Scientist: The target is a bacterial HD domain-containing protein, with this sequence: MNHELSLRVIEYFGTDSRRIHHAMQVYGFAETILLAEGIVGKERQVIETAALIHDIGIPEAERKHGSSAGNYQELEGPPLARTILEGLSYPEEVINRVCFIIANHHSYTKIDGIDFRILVEADLIVNIYGNTMSRQAADTLISKHFVTAAGRRIAEGMYQGY

The starting minibinder is: MTLEDKKKLKEEIEELIEELGYEDVDVFVYLTPDKINVYIISDDYGYTVITLDFEKRIISMSGGVSPEAEELYEKVKKLYEKFLEENS

Predicted structure:
């Protein structure tokens, strides 16, 4: 984990402990999935980075639009993420990829690589629990949107019998 | 407000969903003592949750924003506002 990035994300959310816990949980699941899937190099760095920072747009979405709905997060997140990641001297190609994922992480037709897929699966694992999804809703979501072997195994193990 | 009032609201939401006849999403309505959650699951947008919070007396939407989710949110909001007036 890049501790400087995690500290910047923690500082940004401040007293919003729920959002901080979410970022750390998504990171943990994303790390588990990517290692089980054998992901290395730049794709690994993109996944680990996006997992921590993908929700950075939520406070501005709520402040400006009165809503954290996905389209507002996708609008507000990328500029904030770019500012933070540039300040930590991330490679430009990683910054661009992370910003693309943030801009589209509620637009599943835009998932165009294993890095983006793993981020989405990790986020879904956390959100099924966090949104108290009914069993039927969770089963449907898992069947439609989990394609990695590791991600599907985790989601089925956690939610199929609950 | 009573459990029976909340169950009637859930049934009204379910009837609305049936009338709208969405073909490209799966919609689930789940009642707990403190809220109703409406889950909309889409191939293109992942999922949406519309929450009718009985304690805070608010309605909110999170997750993906599909055309179906936007339409359903506005219609459910009208039902919930009427419910809140009747249970003020």

Colleague: All structures and binding outcomes here are computer predictions, not measurements.

Scientist: What does p.Tyr39Lys/p.Gly46Gln/p.Val65Lys do?

Colleague: Predicted binding is greatly reduced. On the binder's second strand, Tyr39 hydrogen-bonds to the backbone of target Asn131 and Thr132 and lies against Met133 and Ala137. Lysine keeps only Asn131 and Met133. In the loops, Gln46 adds hydrogen bonds to target His106 and Asp123, while Lys65 touches target Ala69 and Asn71 as valine does. The pose shifts, and binder Tyr47 loses its bond to target Asn127. No single swap can be blamed.

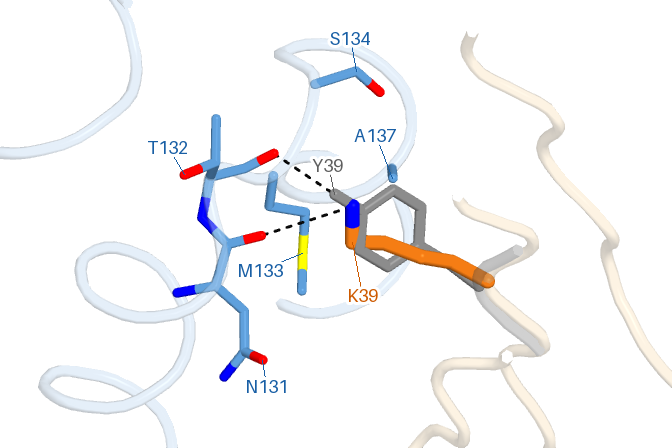
The site of p.Tyr39Lys near target Asn131, Thr132 and Met133, with the old side chain gray, the new one orange and target residues blue. Only one of the repeated predictions is pictured each time, with dashes for its possible hydrogen bonds; the discussion ignores those that don't recur across predictions.

Scientist: And p.Ile41Tyr/p.Ser42Asp/p.Asp44Glu?

Colleague: This mutant is a far poorer predicted binder. In the parent sequence, Ile41 on the second strand nestles against target Thr140, Leu141 and Lys144. In the following loop, the backbones of Ser42 and Asp44 bond to target His145 and Tyr108, respectively. The mutant cannot be placed reliably, so its contacts are unknown. Tyrosine might crowd the isoleucine site, but the loop swaps could also be responsible.

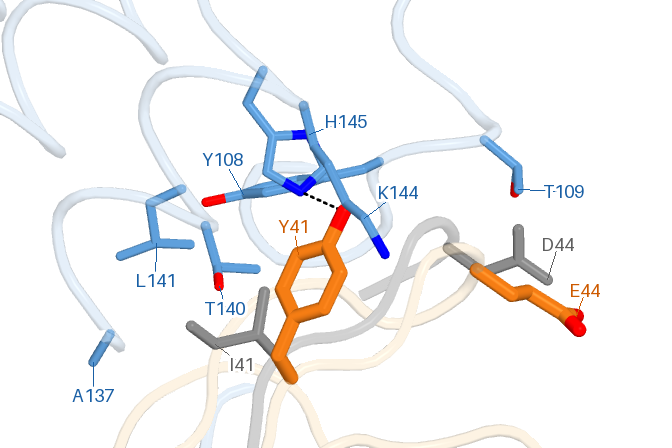
The swaps p.Ile41Tyr and p.Asp44Glu, with target Tyr108, Thr109, Thr140, Leu141 and Lys144.

Scientist: How does p.Phe28Arg/p.Tyr45Phe/p.Gly46Ala fare?

Colleague: Predicted affinity falls sharply. Phe28, on the first strand, covers target Gln136, Ala137 and Thr140, whereas arginine reaches only Ala137. Loop position 45 stays peripheral, and Ala46 gains a backbone bond to target His106. Binder Tyr39, Tyr47 and Val49 also lose contacts. Removing the flat aromatic face may contribute, as may stiffening the glycine loop.

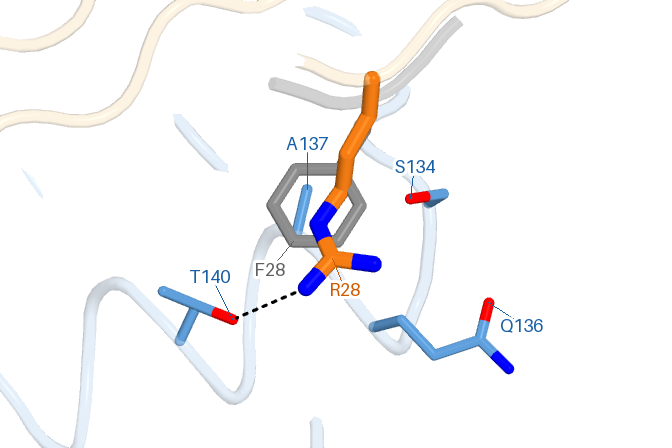
The site of p.Phe28Arg beside target Gln136, Ala137 and Thr140.

Scientist: What about p.Asp44Leu alone?

Colleague: It is predicted to bind more weakly. Leucine keeps aspartate's backbone bond to target Tyr108 and its contact with Thr109, so the contacts don't explain the drop. Aspartate often stabilizes turns, and perhaps suits this loop's shape better.

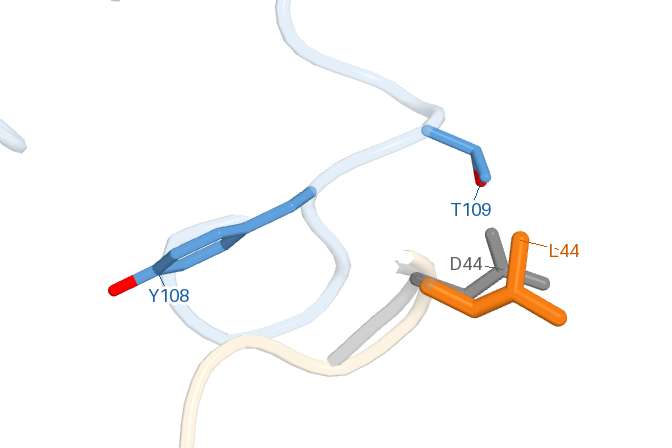
The swap p.Asp44Leu next to target Tyr108 and Thr109.

Scientist: What happens with p.Gly63Lys?

Colleague: Predicted binding is reduced. This loop position keeps its backbone bond to target Gly70, and lysine adds contact with His106. However, its positive charge comes close to target Arg19, and binder Tyr47 no longer rests against target Asn127. Charge repulsion is a plausible cause.

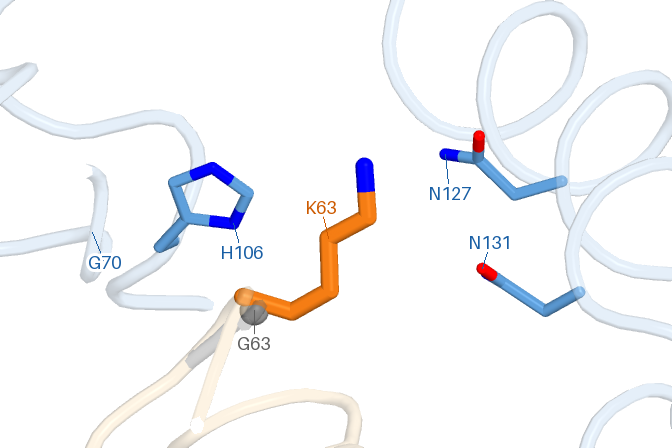
The swap p.Gly63Lys among target Gly70, His106, Asn127 and Asn131.

Scientist: How about p.Asp26Tyr/p.Ile41Gln/p.Asp43Ala?

Colleague: The mutant is predicted to bind much more weakly, and its position on the target is uncertain. In the parent sequence, Asp26 on the first strand and Asp43 in the loop both form salt bridges with target Lys144. These swaps remove those charges and make position 41 polar beside target Leu141. Either change could hurt, and their effects can't be separated.

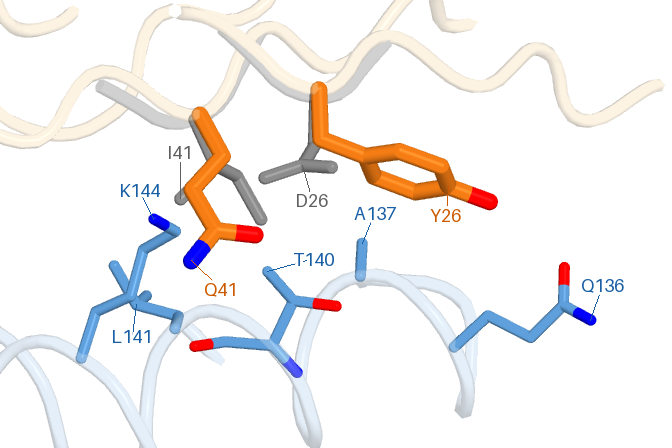
The swaps p.Ile41Gln and p.Asp26Tyr overlaid on the parent pose, with target Thr140, Leu141 and Lys144.

Scientist: What comes of p.Lys35Gly?

Colleague: Predicted binding is essentially unchanged. Lys35, on the second strand, only grazes target Thr132. Glycine makes no lasting contact, while binder Asn37 picks up a hydrogen bond to Thr132. The lysine seems dispensable, but the parent sequence stays.

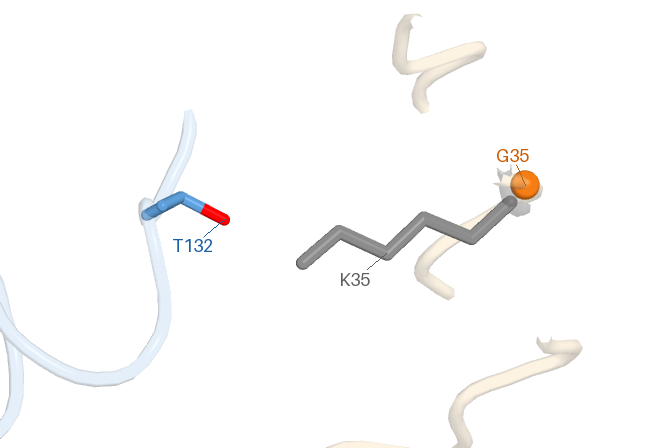
The site of p.Lys35Gly near target Thr132.

Scientist: And p.Thr32His?

Colleague: That is a better predicted binder. Thr32, on the first strand, has no consistent contact with the target. Histidine is longer, and its ring both touches target Thr132 and hydrogen-bonds to it. The extra reach to this loop probably explains the gain. This mutant becomes the parent sequence.

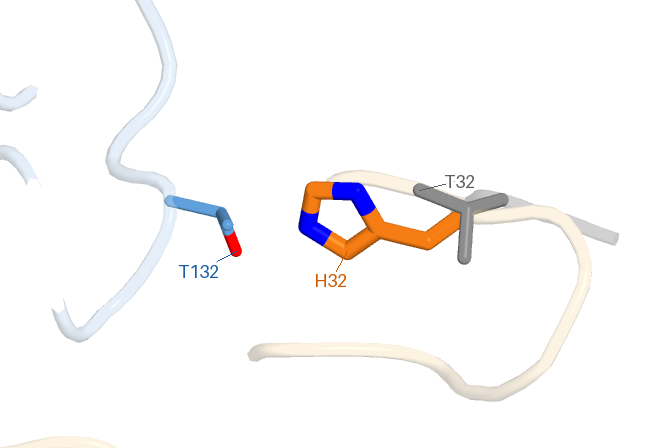
The swap p.Thr32His beside target Thr132.

Scientist: What does p.Asn37Arg/p.Ile41Trp/p.Ser62Trp give?

Colleague: Predicted affinity drops steeply, and no dependable binding arrangement emerges. In the parent sequence, Asn37 on the second strand bonds to the backbone of target Asn131, Ile41 sits against the helix carrying target Leu141, and Ser62 on the fourth strand just brushes the target. All the replacements are much larger, so crowding is possible, though I can't say where.

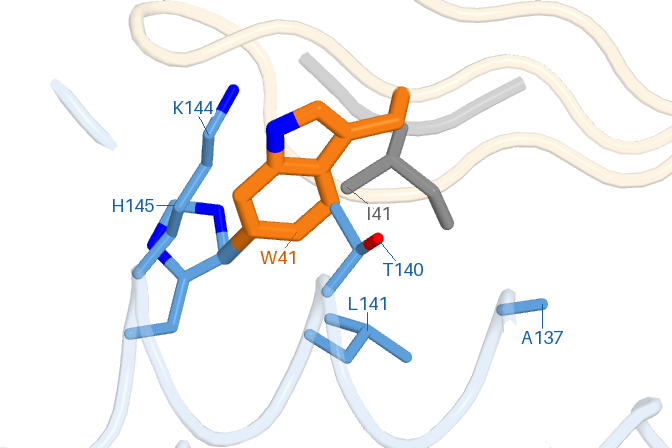
The swap p.Ile41Trp with target Thr140, Leu141, Lys144 and His145.

Scientist: What about p.Phe28Glu/p.His32Asn/p.Asn37Tyr?

Colleague: It is a poorer predicted binder. Glu28 trades the ring's broad contact for hydrogen bonds to target Ser134 and the Ala137 backbone. Asn32 loses hold of target Thr132. Tyr37 touches that threonine but gives up the bond to the target's Asn131 backbone, and binder Tyr30 leaves target Ser134. The new interactions apparently don't cover the combined losses.

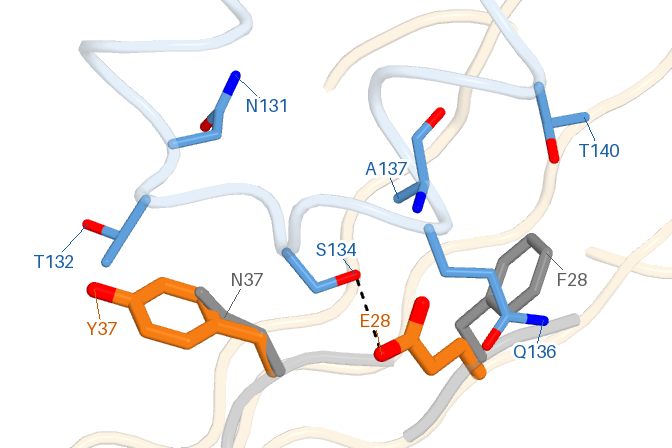
The swaps p.Phe28Glu and p.Asn37Tyr, with target Asn131, Thr132, Ser134 and Ala137.

Scientist: How does p.Tyr30Glu/p.Tyr47Leu/p.Met61Ile turn out?

Colleague: Predicted binding is improved, and all these swaps enter the parent sequence. On the first strand, Tyr30 simply leans on target Ser134, whereas glutamate also hydrogen-bonds to its side chain and backbone. On the third strand, Leu47 keeps the hydrophobic contacts with target Met133 and Leu141, but gives up Leu124 and tyrosine's bonds to Asn127 and Asn131. Position 61, on the fourth strand, remains marginal. Binder His32 and Tyr39 also lose their bonds to target Thr132. The glutamate's bonds may outweigh those losses, but no mutant tests that swap alone.

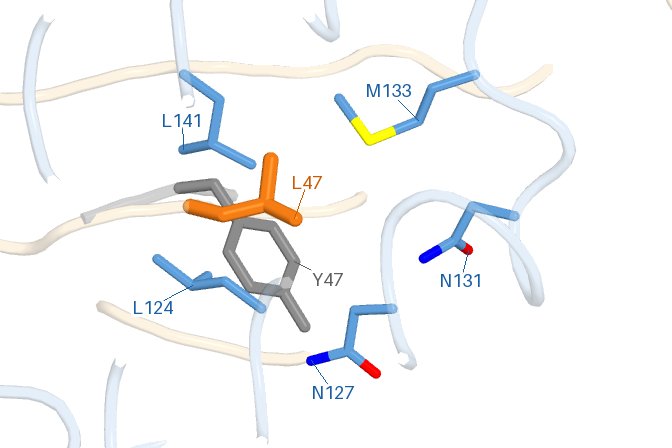
The swap p.Tyr47Leu among target Leu124, Asn127, Asn131, Met133 and Leu141.

Scientist: And p.Gly63Leu?

Colleague: Predicted affinity holds about level, so the parent sequence stays. Leucine keeps the backbone bond to target Gly70 and adds contact with His106 and Asn127. Binder His32 regains its hydrogen bond, while Tyr39 loses some contact with target Asn131. There seems to be room here, which suggests lysine's problem is charge more than size, although the two are compared with different parents.

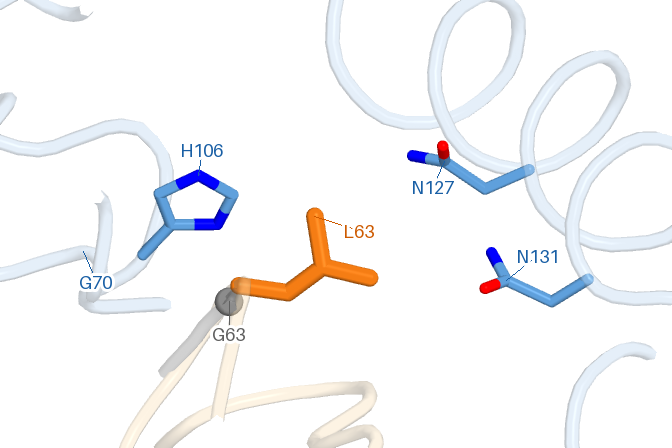
The swap p.Gly63Leu with target Gly70, His106 and Asn127.

Scientist: What does p.Ile41Met do?

Colleague: It leaves predicted binding much the same and isn't kept. Methionine preserves isoleucine's contacts with target Thr140, Leu141 and Lys144 and extends to Ala137. A flexible hydrophobic side chain appears to fit, though the added contact brings no clear benefit.

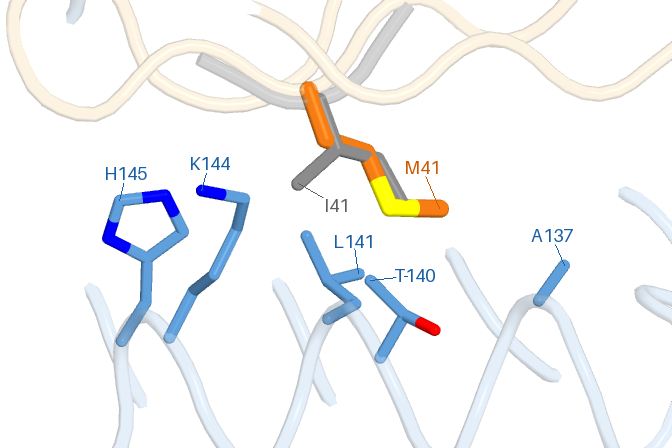
The swap p.Ile41Met against target Ala137, Thr140, Leu141 and Lys144.

Scientist: How about p.Ser62Tyr?

Colleague: Predicted binding is about unchanged, and the parent sequence stands. Serine only skims target Ser68 and Ala69, while tyrosine reaches His106. Meanwhile, binder Asn37 loses its bond to the backbone of target Asn131, so gain and loss may cancel.

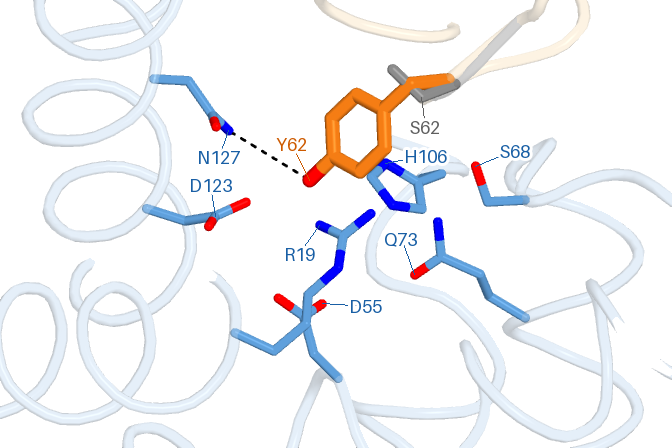
The swap p.Ser62Tyr with target Ser68, His106 and neighboring residues.

Scientist: And p.Glu30Lys/p.Ile41Val/p.Gly63Leu?

Colleague: This mutant is predicted to bind about as tightly as the parent sequence, and isn't adopted. Lys30 still touches target Ser134 but bonds to the Thr132 backbone instead. Val41 keeps isoleucine's contacts, and Leu63 again reaches target His106 and Asn127. Binder His32 and Tyr39 recover their bonds to target Thr132, which may offset those lost at Ser134. Glutamate therefore doesn't look essential at position 30.

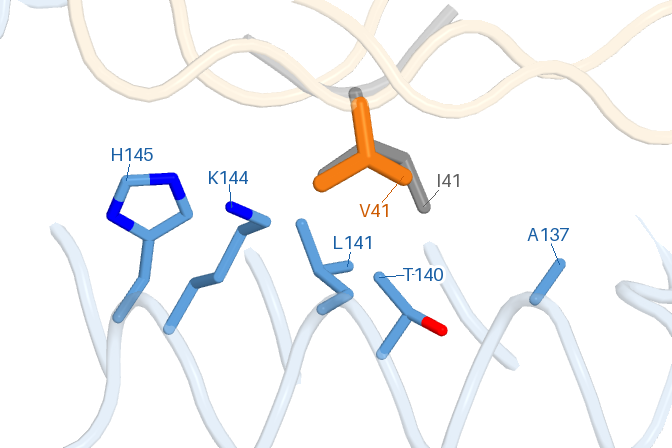
The swap p.Ile41Val beside target Thr140, Leu141 and Lys144.

Scientist: Which design comes out best overall?

Colleague: The one carrying p.Tyr30Glu/p.Thr32His/p.Tyr47Leu/p.Met61Ile. It is a far better predicted binder than the starting design, with a confidently modelled interface. Its sequence is: MTLEDKKKLKEEIEELIEELGYEDVDVFVELHPDKINVYIISDDYGLTVITLDFEKRIISISGGVSPEAEELYEKVKKLYEKFLEENS

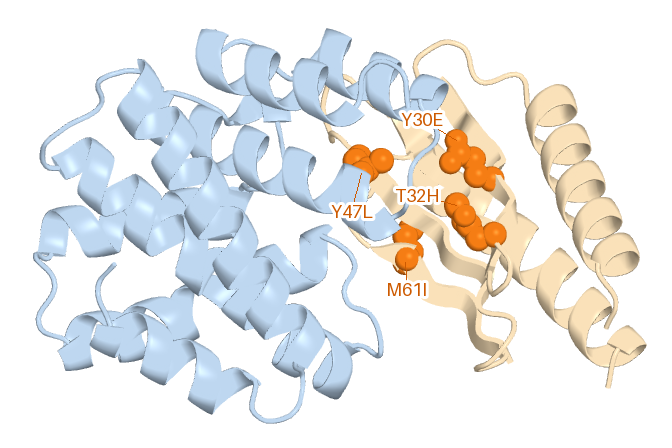
The whole final complex, with the target pale blue, the binder pale orange and side chains that differ from the start as orange spheres.

Scientist: So what does this target want from a binder?

Colleague: The predictions favor a sheet that lays nonpolar side chains across target Met133, Ala137, Thr140 and Leu141. In this binder, that means aromatic Phe28 and Tyr39, leucine at 47, and a medium-sized hydrophobic residue at 41, where isoleucine, methionine and valine all appear to fit.

Around that patch, they favor polar partners. Binder Asp26 and Asp43 pair with target Lys144, while His32, Asn37 and Glu30 meet the target's Asn131 to Ser134 stretch, where the exact hydrogen bonds seem exchangeable. The binder's loops add backbone bonds from Ser42, Asp44 and Gly63 to target His145, Tyr108 and Gly70, respectively.

The clearest things to avoid are leucine at binder position 44 and lysine at 63, near target Arg19. Charged residues at 28 or 39, bulky aromatic or polar residues at 41, and removing the acidic partners of target Lys144 also look unfavorable, though that evidence comes only from combined swaps. Extra contact at positions 62 and 63 brings no predicted gain.